Interviewer: How does an antibody hold a surface where exposed hydrocarbon lies among charged side chains? That is the problem posed by this largely helical site on a DUF433 domain-containing protein from Cyanophyceae.

The target sequence: MTHQELETQLLALTPTEKAEAIQILTQTLNQGSYRITKTPGVCGSEACIANTRIPIWLLVESRRLGITEAQLLNDYPHISAADLVNAWAYANAHPEEIAAAIDKNEAA

The starting antibody Fv: VH: QVQLVQSGAEVKKPGASVKVSCKASGYTFARYRMHWVRQAPGQGLEWMGYIIPKYGRTKYNEKFKGKATMTSDTSASTAYMELSSLRSDDTAVYYCARALFLDFALDYWGQGTTVTVSS VL: DIVMTQSPSTLSASVGDRVTITCKASQSGSIFLAWYQQKPGKAPKLLISDTTNLRSGVPSRFSGSGSGTEFTLTISSLQPDDFATYFCQQANYRGSTFGQGTKLEIK

Predicted structure:
Amino acid sequence: MTHQELETQLLALTPTEKAEAIQILTQTLNQGSYRITKTPGVCGSEACIANTRIPIWLLVESRRLGITEAQLLNDYPHISAADLVNAWAYANAHPEEIAAAIDKNEAA
Amino acid sequence: QVQLVQSGAEVKKPGASVKVSCKASGYTFARYRMHWVRQAPGQGLEWMGYIIPKYGRTKYNEKFKGKATMTSDTSASTAYMELSSLRSDDTAVYYCARALFLDFALDYWGQGTTVTVSS
Amino acid sequence: DIVMTQSPSTLSASVGDRVTITCKASQSGSIFLAWYQQKPGKAPKLLISDTTNLRSGVPSRFSGSGSGTEFTLTISSLQPDDFATYFCQQANYRGSTFGQGTKLEIK
């Protein structure tokens, strides 16, 4: 489904359907958050994909550089598509935290 | 095929400068960090730093701040490293190498550029 | 500033031997560990990334293991082509450090 197709479908929803869609998507995103952890001593306590040393801010930076999800999944076979969905959901929910982490890396 | 081709060997006198080039092909140059690594004669590998060509952002090993300047020309798919105020202990082979996105392993290397600094 | 210490510095072995090279980090933490092979006059070649990820085209007799501060490269049955110098590398977004190298020589 393209971005335009999705946008068209979402804008066609009634107000009640939009509220229900928001609730469903919020529940899905919250379930994804279980796979993102902040662990002392891992990634400097920054948010990471669970059971990895991959910080969410680094994934966001890679995406901004133009690295595709297909490239990431091919180059890092221990990372799943679900891991990337959860990472993007986390980043969308915590935009200031991720921006600050990227800025901190650039300052270092 | 990913390929990194470096400029030829250089012989310099102390106090001079040198600019080593690294021309990339076979991938989107702007997207990947390009690292520089040196190897003095009979010695191990020493990480010097990297550049992100899309943004021109650099990170240097503290040892080489003020000695090395890393730049890139995205339109030419070429990275550069300039060494200033050369000393005899700057004599080494200098490698460019492309890094993987998340673990920073160096998956493709240039052939190396020998820089010799002598009186 | 993580120091990577390799052992042994030089290793003599015969074709067919099982060979183990160890790399120890001065600190634990968020590091990625890679192994490289270098032959005289050549650029290093990436063998293993992220501790255990064998790179495409690298023979399956090479393997990596380890965690925390201690990491190991193993060659299960040494071949003539494997006589070279081996380097470990730790890396992350803050920078990178190589071990001093292990020269693998024919016995």
């Amino acid at each position: 489904m393209t971005h335009q197709e999705l946008e068209t479908q979402l804008l066609a929803l009634t107000p009640t359907e939009k509220a229900e869609a928001i609730q469903i998507l919020t529940q899905t995103l919250n379930q994804g958050s279980y796979r993102i952890t902040k662990t002392p001593g891992v990634c400097g306590s920054e948010a990471c994909i669970a059971n990895t040393r991959i910080p969410i801010w680094l994934l966001v930076e890679s995406r901004r550089l133009g690295i595709t999800e297909a490239q990431l999944l091919n180059d890092y076979p221990h990372i799943s598509a679900a891991d990337l969905v959860n990472a993007w959901a986390y980043a969308n929910a915590h935009p200031e935290e991720i921006a600050a982490a990227i800025d901190k890396n650039e300052a270092a | 095929q990913v390929q990194l081709v470096q400029s030829g060997a250089e012989v310099k006198k102390p106090g001079a400068s040198v600019k080593v080039s690294c021309k990339a092909s076979g991938y989107t140059f702007a997207r990947y960090r390009m690292h520089w690594v040196r190897q003095a004669p009979g010695q191990g590998l020493e990480w010097m730093g990297y550049i992100i060509p899309k943004y021109g952002r650099t990170k240097y090993n503290e040892k080489f701040k003020g000695k090395a300047t890393m730049t890139s020309d995205t339109s030419a798919s070429t990275a550069y490293m300039e060494l200033s105020s050369l000393r005899s202990d700057d004599t080494a082979v200098y490698y460019c190498a492309r890094a993987l996105f998340l673990d920073f392993a160096l998956d493709y290397w240039g052939q190396g550029t020998t820089v010799t600094v002598s009186s | 500033d993580i120091v990577m210490t390799q052992s042994p510095s030089t290793l003599s072995a015969s074709v067919g031997d099982r060979v183990t090279i160890t790399c120890k980090a001065s600190q634990s933490g968020s590091i990625f560990l890679a192994w490289y092979q270098q032959k005289p006059g050549k650029a290093p070649k990436l063998l293993i990334s992220d501790t255990t990820n064998l790179r495409s085209g690298v023979p399956s007799r090479f393997s990596g293991s380890g965690s925390g501060t201690e990491f190991t490269l193993t060659i299960s049955s040494l071949q003539p082509d494997d006589f070279a110098t081996y380097f470990c590398q730790q890396a992350n977004y803050r920078g990178s450090t190589f071990g001093q190298g292990t020269k693998l020589e024919i016995k």

Designer: It has to cover the greasy parts without stranding a charge away from water. Every structure and every effect on binding we discuss is computed, not measured. H: and L: mark the antibody's heavy and light chains, target residues have no prefix, and numbering is sequential along each chain. Each step is compared with the best design so far, the reference.

Interviewer: What does H:F101->P do in CDR-H3?

Designer: It gives a large predicted gain and becomes the reference. Phenylalanine rests against I67, with its backbone hydrogen-bonded to Y76. Proline lies against both residues, and H:D103 picks up a hydrogen bond to Y76. Proline restricts the backbone, so it may hold the loop in a shape that suits this surface.

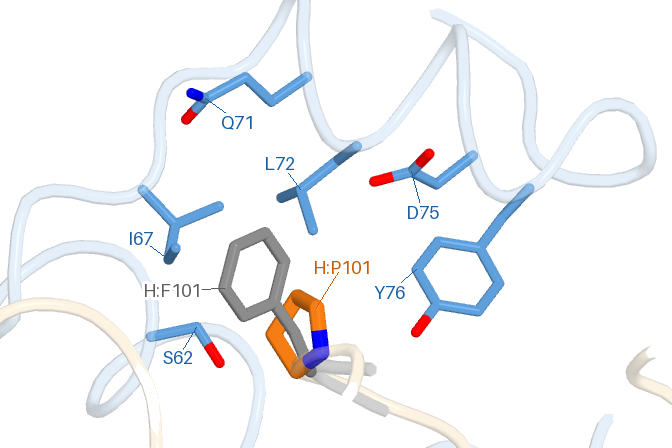
H:F101->P near I67, L72, D75 and Y76, with the old side chain gray, the new one orange and target residues blue. Dashes in these pictures mark polar contacts in a single prediction; a bond that most other predictions lack is treated as absent in the text.

Interviewer: And H:R33->Y in CDR-H1?

Designer: The modelled interaction gets weaker, so arginine stays. In the reference it forms a salt bridge with E106, whereas tyrosine leans on L65. That nonpolar contact apparently does not repay the loss of a charge pair.

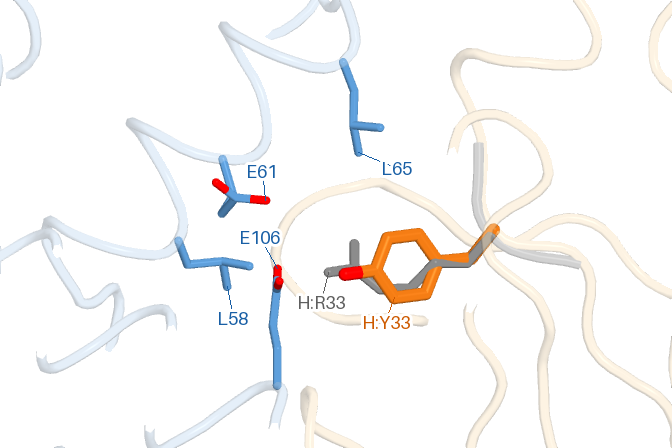
H:R33->Y with L58, E61, L65 and E106.

Interviewer: What about H:I52->R in CDR-H2?

Designer: It is inferior by the score and is dropped. Arginine keeps isoleucine's contact with L65 and adds a salt bridge to E61, but H:K54 loses its hydrogen bond to the R64 backbone. The longer side chain may disturb its neighbours more than the new pairing is worth.

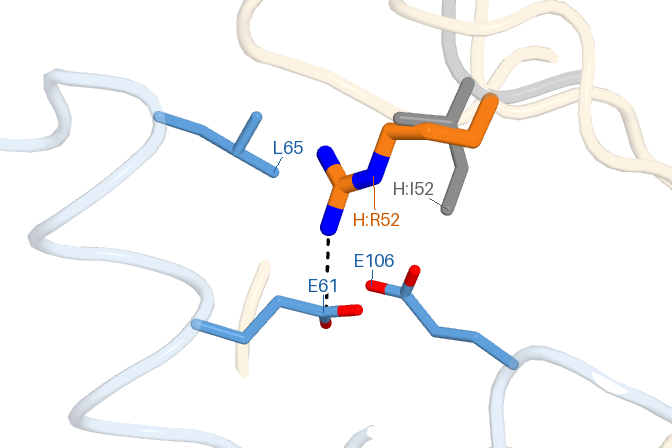
H:I52->R with E61, L65 and E106.

Interviewer: How does L:I31->Q fare in CDR-L1?

Designer: It is about level by the score, and the reference stands. The isoleucine's backbone hydrogen-bonds to R53. Glutamine only grazes that residue, and L:S30 also stops resting on it. Those particular contacts seem to contribute little.

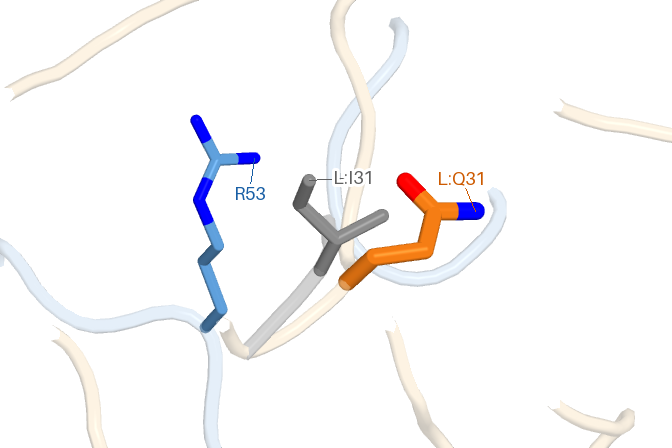
L:I31->Q beside R53.

Interviewer: Suppose H:R57->Y in CDR-H2 comes with H:P101->L in CDR-H3?

Designer: That is a large predicted loss, and neither swap is kept. In the reference, arginine lies along E106 and hydrogen-bonds to its backbone, while proline meets I67 and Y76. The variant cannot be placed reliably on the target, so there are no new contacts to interpret, and I cannot divide the blame between the swaps.

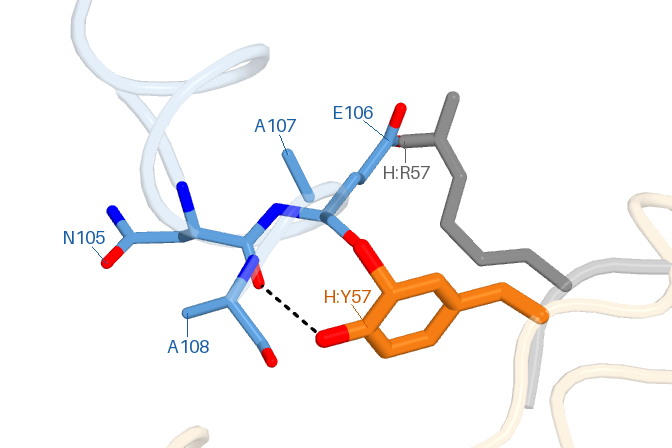
H:R57->Y with N105, E106, A107 and A108.

Interviewer: And H:Y50->A together with H:K54->I, both in CDR-H2?

Designer: The result is a far poorer predicted binder, so the reference holds. Tyrosine's faint contact with E106 disappears. Lysine hydrogen-bonds to the R64 backbone and lies against L65, whereas isoleucine merely brushes L65. Distant contacts shift too: L:T51 gains a hydrogen bond to R53, and L:N53 loses one to the D75 backbone. Losing the lysine's hold is a plausible cause, but this step does not isolate it.

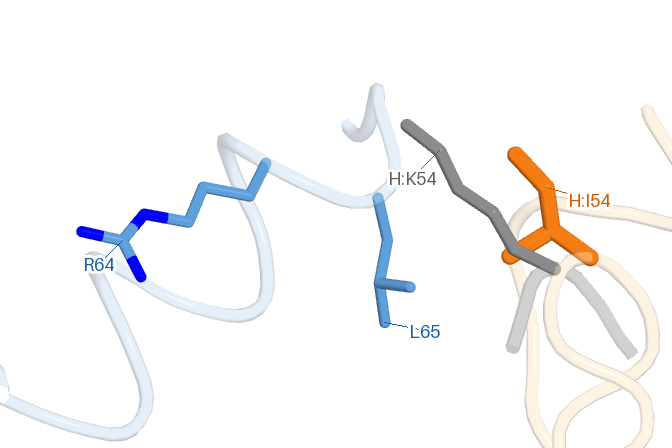
H:K54->I beside R64 and L65.

Interviewer: What happens with H:P101->I in CDR-H3?

Designer: It is a predicted loss, and proline remains. Isoleucine keeps the I67 contact, reaches L72 and makes a backbone hydrogen bond to Y76. However, H:D103 loses both its hydrogen bonding and its packing with Y76. This fits the idea that proline helps by positioning the rest of the loop.

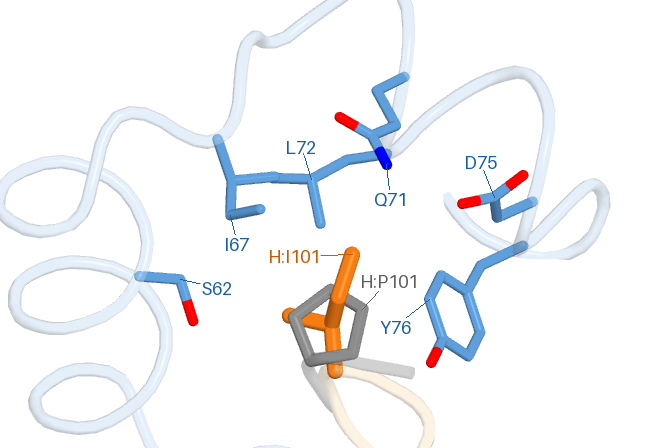
H:P101->I among I67, L72, D75 and Y76.

Interviewer: What about H:D103->T in the same loop?

Designer: The modelled interaction gets stronger, making this the reference. Aspartate directs its contacts at Y76. Threonine still touches Y76, but sits against D75 and hydrogen-bonds to it through both backbone and side chain. H:L100 and H:P101 now meet D75 too, and the backbone bond of H:L102 moves there from Y76. The proline's contact with Y76 and the L:N53 bond to D75 are lost. Removing a negative charge probably lets the loop settle beside the acidic D75.

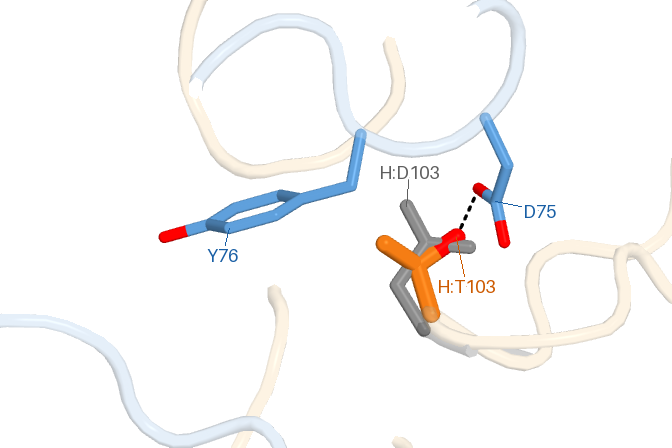
H:D103->T beside D75 and Y76.

Interviewer: How does H:R33->N do in CDR-H1?

Designer: It is far inferior by the score and is discarded. In this reference arginine pairs with E61, while the asparagine variant has no dependable bound arrangement. Since tyrosine also falls short here, I infer that the position needs a long, positive side chain able to reach E61 or E106.

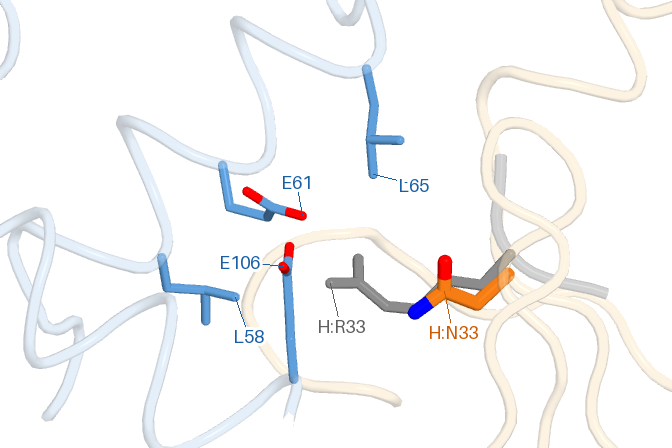
H:R33->N with L58, E61, L65 and E106.

Interviewer: And L:S30->D combined with L:I31->G in CDR-L1?

Designer: The pair makes a better predicted binder, and both swaps enter the reference. Serine rests on R53, whereas aspartate lies against C43 and hydrogen-bonds to its backbone. L:Y93 gains contact with C43 as well. Glycine, like the isoleucine in the preceding reference, only skims R53. Its flexibility may help aspartate reach the target's loop, but the credit belongs to the pair.

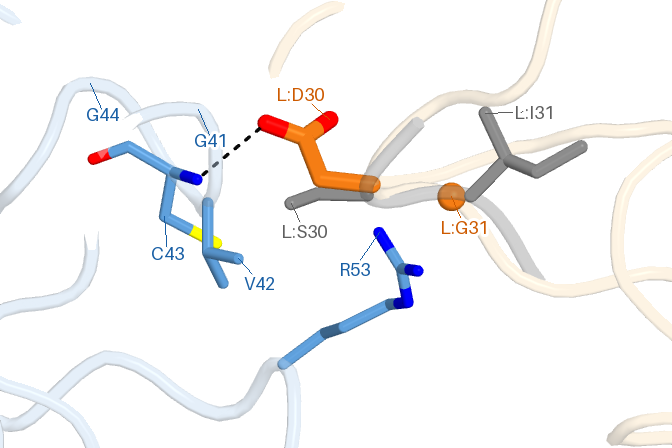
L:S30->D and L:I31->G with V42, C43, G44 and R53.

Interviewer: What does H:P101->Y do in CDR-H3?

Designer: The modelled interaction weakens, so proline is retained. Proline touches I67, L72 and D75. Tyrosine spreads across L58, S62, L65 and I67, hydrogen-bonding to the backbones of L58 and S62. Meanwhile H:I52 loses L65 and H:F104 loses L58. The large ring seems to displace its neighbours, besides giving up proline's constraint.

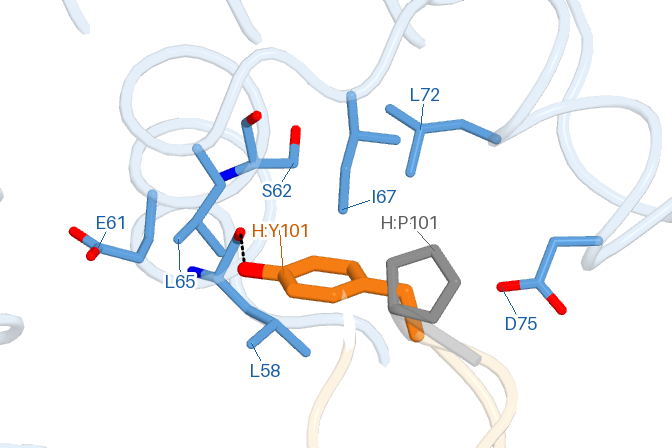
H:P101->Y among L58, S62, L65, I67, L72 and D75.

Interviewer: What about H:R31->T in CDR-H1?

Designer: Predicted binding is essentially unchanged, and the reference keeps arginine. It hydrogen-bonds to the G66 backbone and lies over G66 and I67, while threonine sits against L65 and G66. Neither the charge nor that bond appears essential.

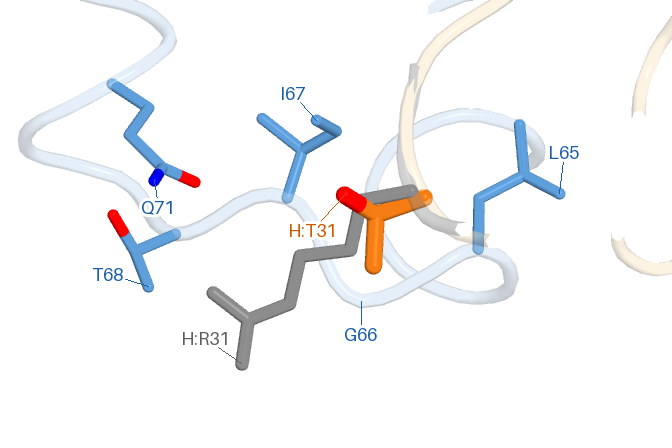
H:R31->T with L65, G66, I67 and Q71.

Interviewer: And H:R57->K in CDR-H2?

Designer: The two are about equal by the score, so the swap is not carried forward. Lysine gives up arginine's packing against E106 but preserves the salt bridge, suggesting that the positive charge matters more than the exact shape.

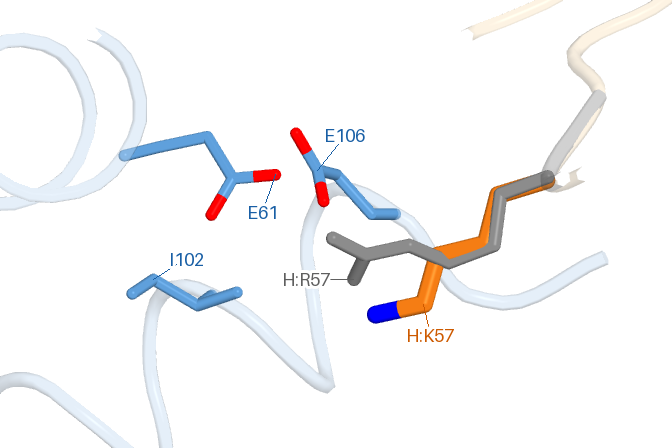
H:R57->K with E61, I102 and E106.

Interviewer: How does H:L102->K fare in CDR-H3?

Designer: It brings a large predicted loss, and leucine stays. Leucine nestles among I54, L58, L59 and L72, with its backbone bonded to D75. No trustworthy placement emerges for the lysine variant. The likely reason is the cost of taking a charge out of water and into a hydrophobic pocket.

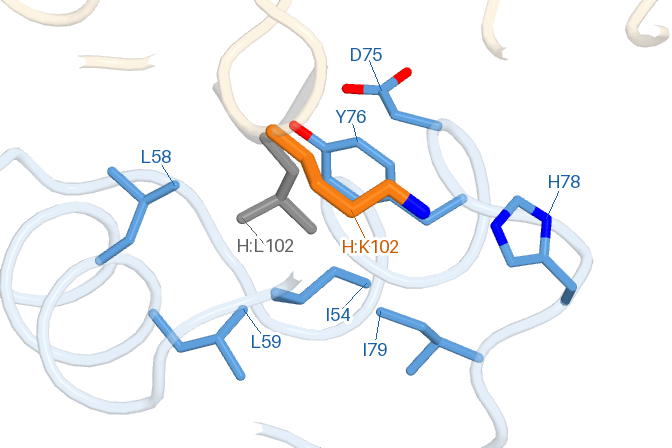
H:L102->K among I54, L58, L59, D75 and Y76.

Interviewer: What happens with H:Y55->S in CDR-H2?

Designer: The modelled interaction holds about steady, and the reference is unchanged. Tyrosine leans on L65, while serine makes no lasting contact, and H:L102 gains contact with Y76. The ring seems dispensable, perhaps because other residues also cover L65.

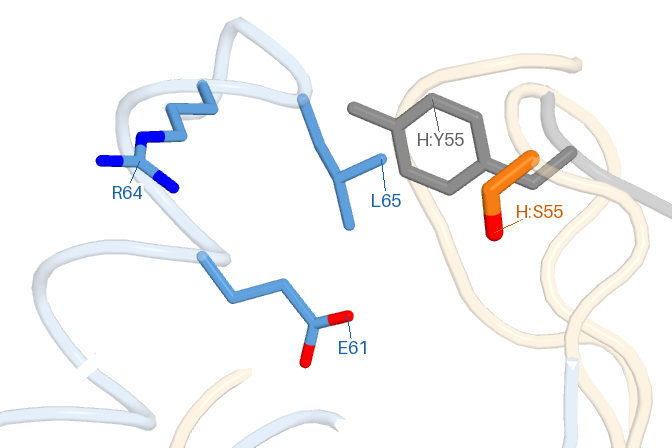
H:Y55->S with E61, R64 and L65.

Interviewer: Which design ranks highest overall?

Designer: The one carrying H:F101->P, H:D103->T, L:S30->D and L:I31->G. It is a far better predicted binder than the start, and its interface is modelled with confidence.

Its sequence: VH: QVQLVQSGAEVKKPGASVKVSCKASGYTFARYRMHWVRQAPGQGLEWMGYIIPKYGRTKYNEKFKGKATMTSDTSASTAYMELSSLRSDDTAVYYCARALPLTFALDYWGQGTTVTVSS VL: DIVMTQSPSTLSASVGDRVTITCKASQSGDGFLAWYQQKPGKAPKLLISDTTNLRSGVPSRFSGSGSGTEFTLTISSLQPDDFATYFCQQANYRGSTFGQGTKLEIK

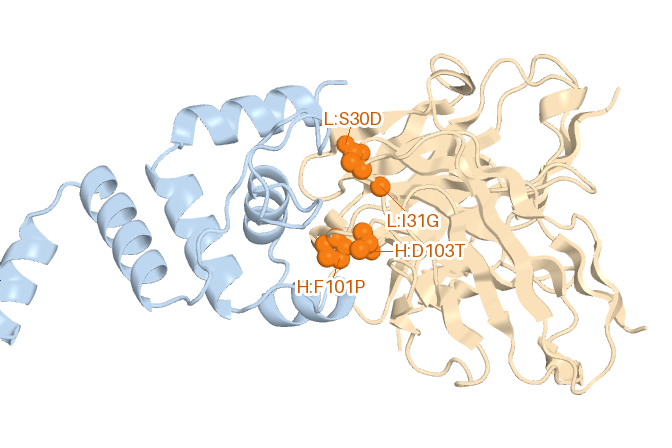
The whole final complex, with the target pale blue, the binder pale orange and side chains that differ from the start as orange spheres.

Interviewer: So what does this target want from a binder?

Designer: The predictions favor a CDR-H3 that puts a hydrophobic side chain, H:L102, into the pocket formed by I54, L58, L59 and L72. On either side they prefer the compact, rigid H:P101 and the neutral H:T103, which hydrogen-bonds to D75. Around that core, they favor long, positive side chains at H:R33 and probably H:R57, facing E61 and E106, with lysine serving about as well at the latter. In the light chain they prefer L:D30 with L:G31, engaging C43. H:Y50 and H:K54 are best kept, though their separate roles are unresolved, while H:R31 and H:Y55 tolerate smaller polar residues.

They argue against a charge in the pocket, an acid beside D75, a neutral replacement for H:R33, and larger side chains that gain contacts at their neighbours' expense.